# A minibinder at the strand and helix of a HicB family nuclease

The starting design was a 75-residue minibinder against a HicB family nuclease of the RNase H fold from Cyanophyceae. All structures were predicted, and each mutation's effect came from comparing computed interfaces, not from measurement.

Target sequence, possibly a single domain: MIFTYKGYTGEVFIDEDAEVLAGKVLDIRDVITFEGETVPEVKQAFRDSVDDYLDFCHELGRKANKPFSGKLAYRTTPERHRQIFMAAKNQGKSINAWMDEALAAAARWEETKVISVD

Starting binder: MKRYRYVIVSVRYDEEKGEFLVDIDIVEADEEGKARVVPRHLFRVPKTPDASEETLLEKYAEAAEKRHEKVRRRR

Predicted complex (target, then binder):
């Protein structure tokens, strides 16, 4: 279960041992956790935790961690590099633009996949 | 049945990563007196000449006091 708020992503799961909905903020070096007994409560706890984190950072004069920078490291084979280069060139695009379009389509496909329930 | 909330600010040093870890945690006590930390904020602070456990504890506790009425410092 995923929530978003002010550019942060919260992932929520069932903590069976504590019998609560527990959550954490994804892809930051600092740690922000939160929990609630119901979906509305855990969603509000997520928002409150993010607001508190941002206020603390502002008050402390430190830069808040931001997730998902948009920078990705990619390493591949010389043959695949040539294939990507030629594909981008043939479409009149930079390698980054070509890769971004291809990866965006793949990422959207993963989001739209239907999980069969039998 | 909510009891009382208070905030604990604590600082420790992570020797493996060479940085300070500062927690600002809200603690709730239930009717049986058991305490639960919700939510937790852990800040990773690089080691600098000006940083120490004592100075960070004071700085982060002061920030927490601006948002909360009951703040405790713990080492």

The binder's third strand paired with a target strand, with backbone hydrogen bonds from Arg40 and Leu42 to target Thr33 and Val31. Binder His41 and Phe43 lay against Tyr53 and Phe56 on a target helix, while Arg44 met the target loop at Arg29 and Asp30. The binder's own helix covered target Leu60 and brought Arg67 up to target Asp52 and Asp55.

## The paired strand and the neighbouring helix

Predicted affinity for the mutant carrying V38I and R44K went down sharply from that of the starting design. Binder Val38 had rested on target Glu35, and Arg44 had hydrogen bonded with target Arg29, Asp30 and Arg62. The mutant could not be placed reliably, and this comparison alone did not separate the two mutations.

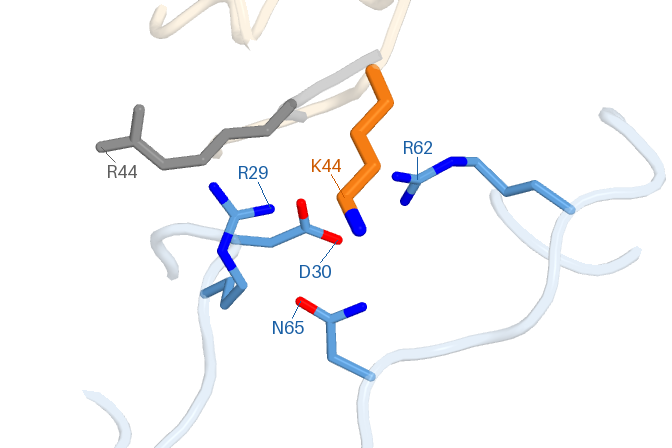
R44K laid onto the earlier pose, with the old side chain gray, the new one orange, and target Arg29, Asp30, Arg62 and Asn65 blue. Dashes in these pictures mark polar contacts in a single prediction; a bond that most other predictions lack is treated as absent in the text.

H68F left the design a much weaker binder in the prediction. His68, on the binder helix, had only grazed target Phe56, and with phenylalanine no dependable binding mode emerged. So faint a contact did not explain the loss.

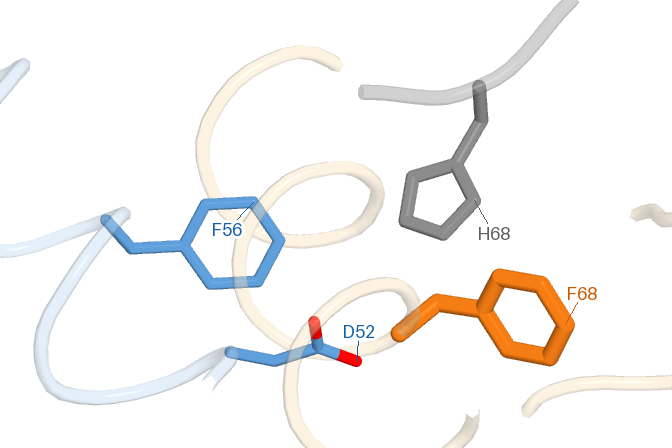
H68F overlaid on the earlier pose, near target Asp52 and Phe56.

The computed binding call for R44D with Y60R was a large loss. Binder Arg44 had lain along target Arg29, and Tyr60 against target Leu60; the mutant's placement was uncertain. An acid near target Asp30 or a charge against the leucine could each have been unfavorable.

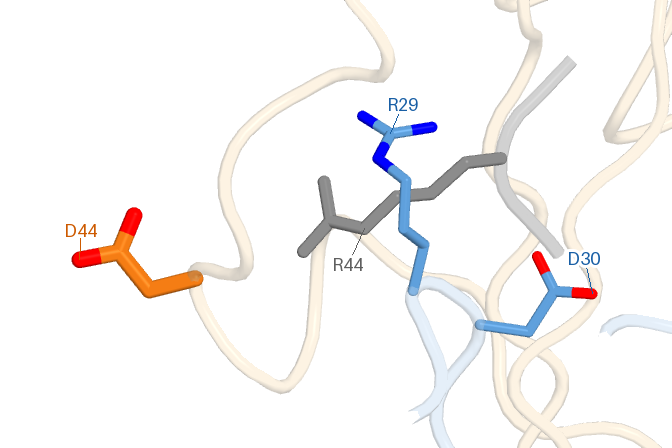
R44D on the earlier pose, beside target Arg29 and Asp30.

With H41N and Y60M, modelled binding came out far weaker than for the best design so far. Binder His41 had nestled among target Ile32, Ser49, Tyr53 and Phe56, hydrogen bonding to the Ser49 backbone, while Tyr60 had covered target Leu60. No convincing complex formed, and the loss of either ring may have been responsible.

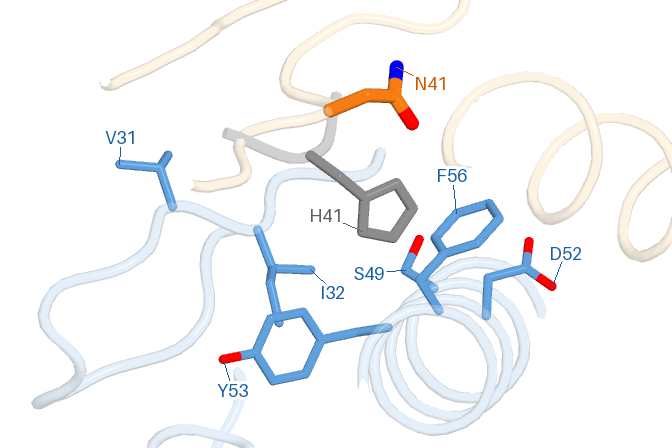
H41N superimposed on the earlier pose, among target Ile32, Ser49, Tyr53 and Phe56.

Incorporating R44K alone greatly reduced predicted affinity. The arginine had packed against target Arg29 and bonded to its backbone, while its own backbone bonded to target Asp30 and Arg62. Lysine kept the charge but gave no settled pose, suggesting that arginine's flat, hydrogen-bonding guanidinium group mattered. This mutation was enough to account for the earlier loss alongside V38I.

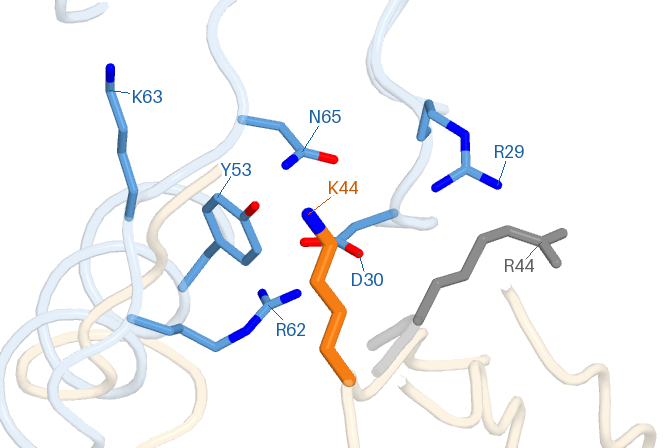
R44K set on the earlier pose, with target Arg29, Asp30, Tyr53 and Arg62.

## Facing the target helix

Predicted affinity for the F43L mutant fell steeply. Binder Phe43 had reached from the paired strand to target Tyr53, Phe56 and Arg62, whereas the leucine version had no trustworthy placement. Hydrophobicity alone seemed insufficient here, perhaps because a ring offers a broader face to aromatic and arginine neighbours.

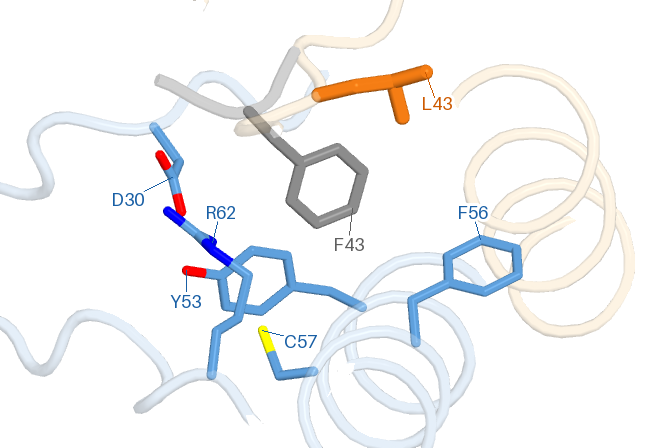
F43L laid over the earlier pose, facing target Tyr53, Phe56 and Arg62.

R67Q made the design a far weaker predicted binder. Arg67, on the binder helix, had formed salt bridges with target Asp52 and Asp55 and leaned on Phe56, but glutamine held no lasting contact. The binder shifted, Val38 left target Glu35, and Arg44 lost its hydrogen bonds to target Arg29 and Arg62, so the disturbance reached well beyond the mutated site.

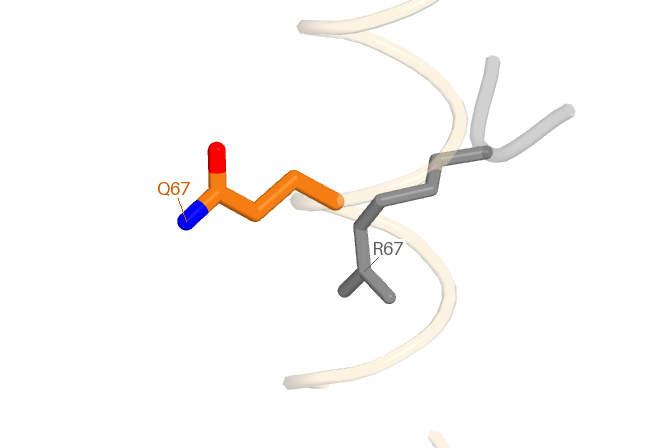
R67Q with the old binder laid onto the new pose and no target residue close enough to draw.

## The binder's sheet

The computed binding call for Y6F was a gain. Neither tyrosine nor phenylalanine at this position on the binder's first strand touched the target consistently, so the contacts did not explain why removing the hydroxyl helped. Y6F was carried forward in the best design so far.

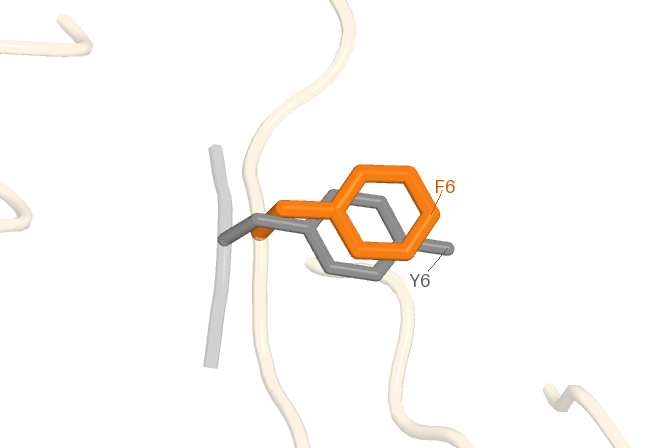
Y6F, with no target residue near enough to be shown.

With R40Q, predicted binding came out weaker than for the Y6F design. Glutamine preserved the strand pairing with target Thr33, but a further hydrogen bond from the binder backbone to that threonine disappeared. Removing a positive charge near target Glu35 may also have contributed.

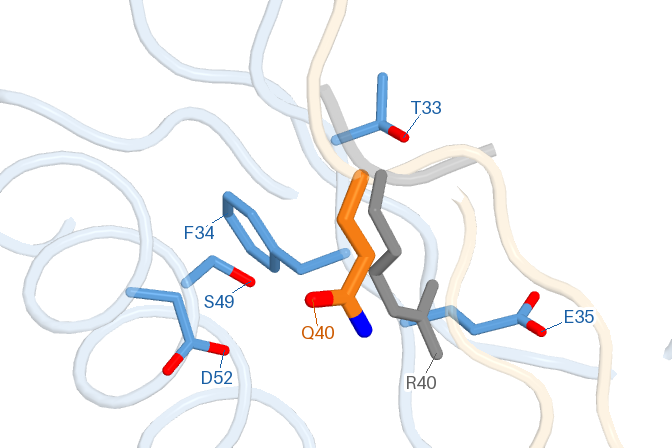
R40Q beside target Thr33, Phe34 and Glu35.

Incorporating V38I did not appreciably alter expected affinity. Isoleucine rested on target Glu35 as valine had, so the site appeared to accept either of these branched, strand-favoring side chains. The binder kept Val38.

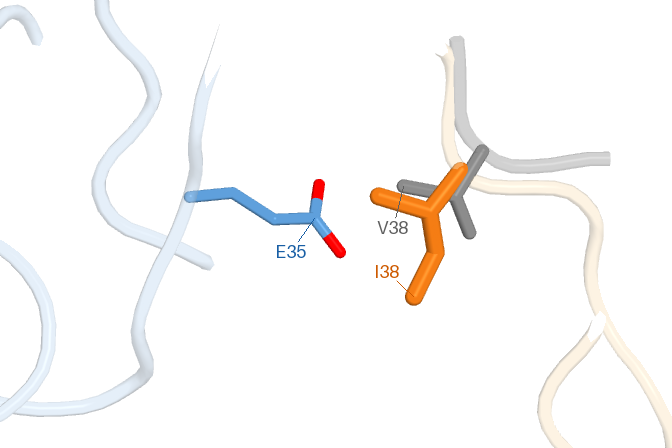
V38I next to target Glu35.

## The target's aromatic patch, aspartates and loop

Computed affinity for the mutant combining F43E and Y60F dropped far below that of the best design so far. Binder Phe43 had contacted target Tyr53, Phe56 and Arg62, and Tyr60 had contacted target Leu60; the mutant found no clear pose. Glutamate against the aromatic patch was the likelier cause, given the F43L result, but Y60F was not tested alone.

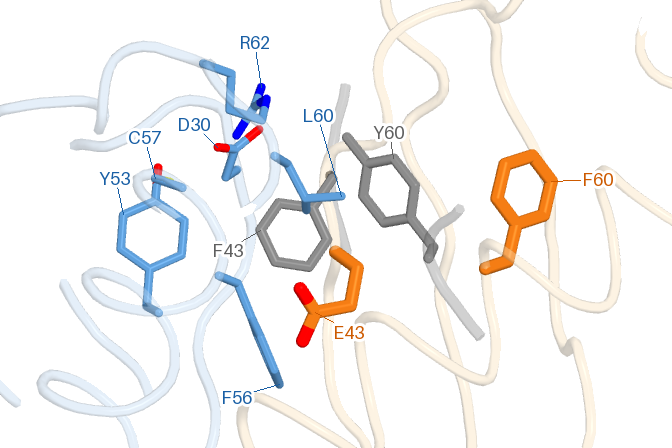
F43E and Y60F on the earlier pose, with target Tyr53, Phe56, Leu60 and Arg62.

R67K left the binder much weaker in modelled affinity. Arginine had bridged target Asp52 and Asp55 while touching Phe56, and the lysine mutant could not be positioned with confidence. A positive charge was apparently not enough, which pointed to a role for side-chain shape.

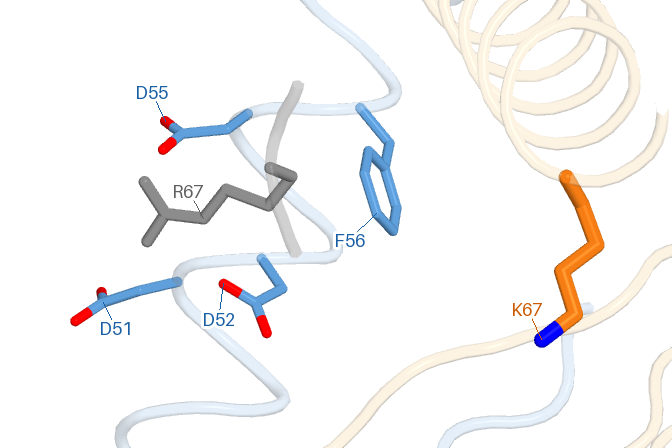
R67K overlaid on the earlier pose, near target Asp52, Asp55 and Phe56.

The predicted binding call for R44D with V71T was a heavy loss. Binder Arg44 had engaged the target loop, whereas Val71 on the binder helix had only brushed target Asp52. No reliable complex resulted. Losing the arginine was the more plausible cause, as with R44K, although V71T could have added to it.

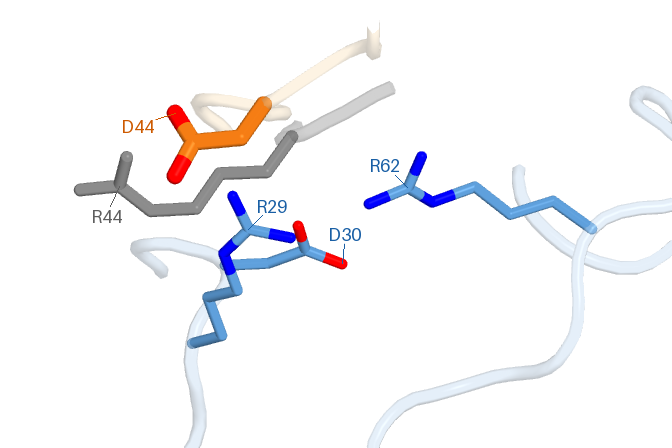
R44D with target Arg29, Asp30 and Arg62.

With R67N, computed binding came out far weaker than for the best design so far. The arginine's salt bridges and packing on the target helix gave way to an uncertain pose. Asparagine, short and polar, probably could supply neither the charge pairing with target Asp52 and Asp55 nor a nonpolar surface for Phe56.

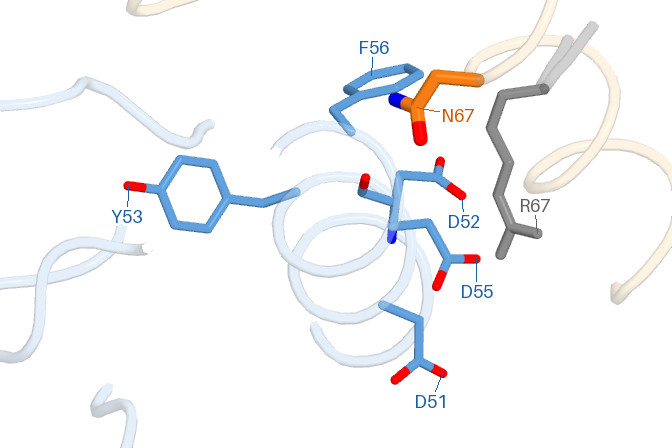
R67N set on the earlier pose, opposite target Asp52, Asp55 and Phe56.

## Along the target helix from Asp48 to Phe56

Incorporating P39I boosted predicted affinity. Binder Pro39 had made a backbone hydrogen bond to target Thr33, whereas isoleucine packed against target Asp48 and Ser49. Binder Phe6 now reached target Asp52 and Phe56, and Ile26 met Asp52, although Val38 stopped packing on target Glu35 and Arg40 lost its additional bond to Thr33. Isoleucine suits a strand better than proline and may have helped the sheet settle against the target helix. P39I was kept alongside Y6F.

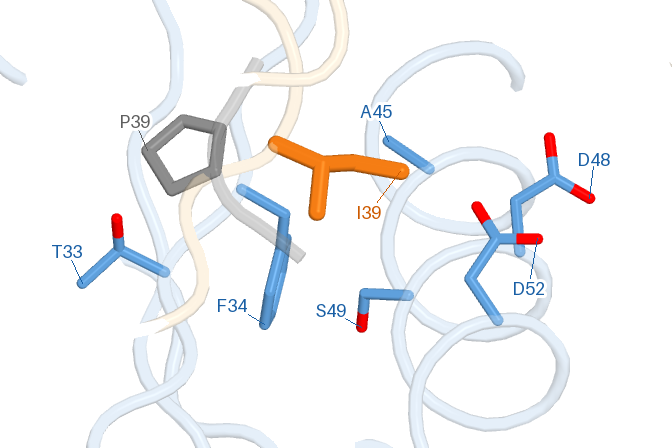
P39I with the old binder laid onto the new pose, near target Thr33, Asp48 and Ser49.

Predicted affinity for the A64W mutant went down sharply from that new level. Tryptophan on the binder helix touched target Phe56 as alanine had, but contacts were lost elsewhere: binder Phe6 with target Asp52, the salt bridge from Arg36 to target Glu41, and the hydrogen bond from Lys59 to the target Leu60 backbone. The bulky ring probably wedged the surfaces apart.

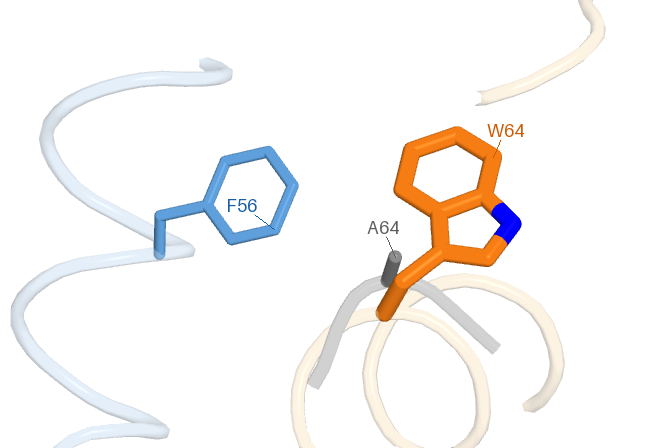
A64W against target Phe56.

H41F together with R67M left the design a stronger predicted binder. Binder Phe41 kept the histidine's packing on target Ile32, Asp52, Tyr53 and Phe56 without its hydrogen bond to Ser49. Met67 likewise kept the arginine's packing on target Asp52, Asp55 and Phe56 without the salt bridges. Further along the binder helix, Lys70 gained contact with target Asp55 and Glu59, and Arg74 exchanged target Asp48 for a salt bridge with Asp55, while Ala64 lost touch with target Phe56. Nonpolar side chains may have suited the aromatic patch while nearby basic residues served the acids, but neither mutation could be credited alone. Both were retained.

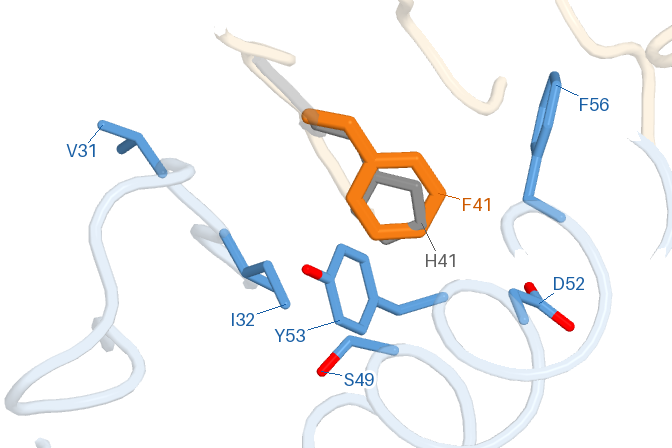
H41F among target Ile32, Ser49, Asp52, Tyr53 and Phe56.

## The whole interface

The best design overall carried Y6F, P39I, H41F and R67M. It had a confidently modelled interface and was predicted to bind far better than the start.

Final binder: MKRYRFVIVSVRYDEEKGEFLVDIDIVEADEEGKARVVIRFLFRVPKTPDASEETLLEKYAEAAEKMHEKVRRRR

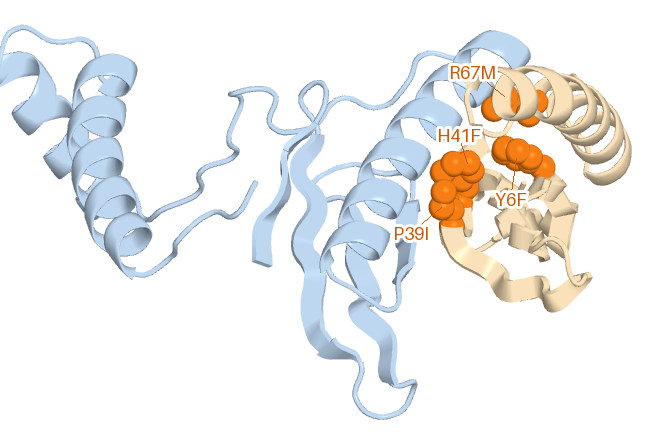
The final complex, with the target pale blue, the binder pale orange, and the side chains changed by Y6F, P39I, H41F and R67M as orange spheres.

The predictions favored a binder strand paired with target Val31 to Glu35 and presenting nonpolar side chains to the target helix: isoleucine at binder position 39 and rings at 41 and 43. They also favored phenylalanine at 6, arginine at 44 against the target loop, and a small residue at 64. Position 67 appeared to need a long side chain able to pack on target Phe56, either arginine or, together with Phe41, methionine. In the final model, binder Lys70, Arg74 and Arg75 paired with the acids of the target helix.

The changes to avoid, by these predictions, were replacing binder Arg44, even with lysine, giving up the ring at 43, and placing lysine, glutamine or asparagine at 67. Tryptophan at 64 and phenylalanine at 68 were also strongly disfavored, and glutamine at 40 less severely.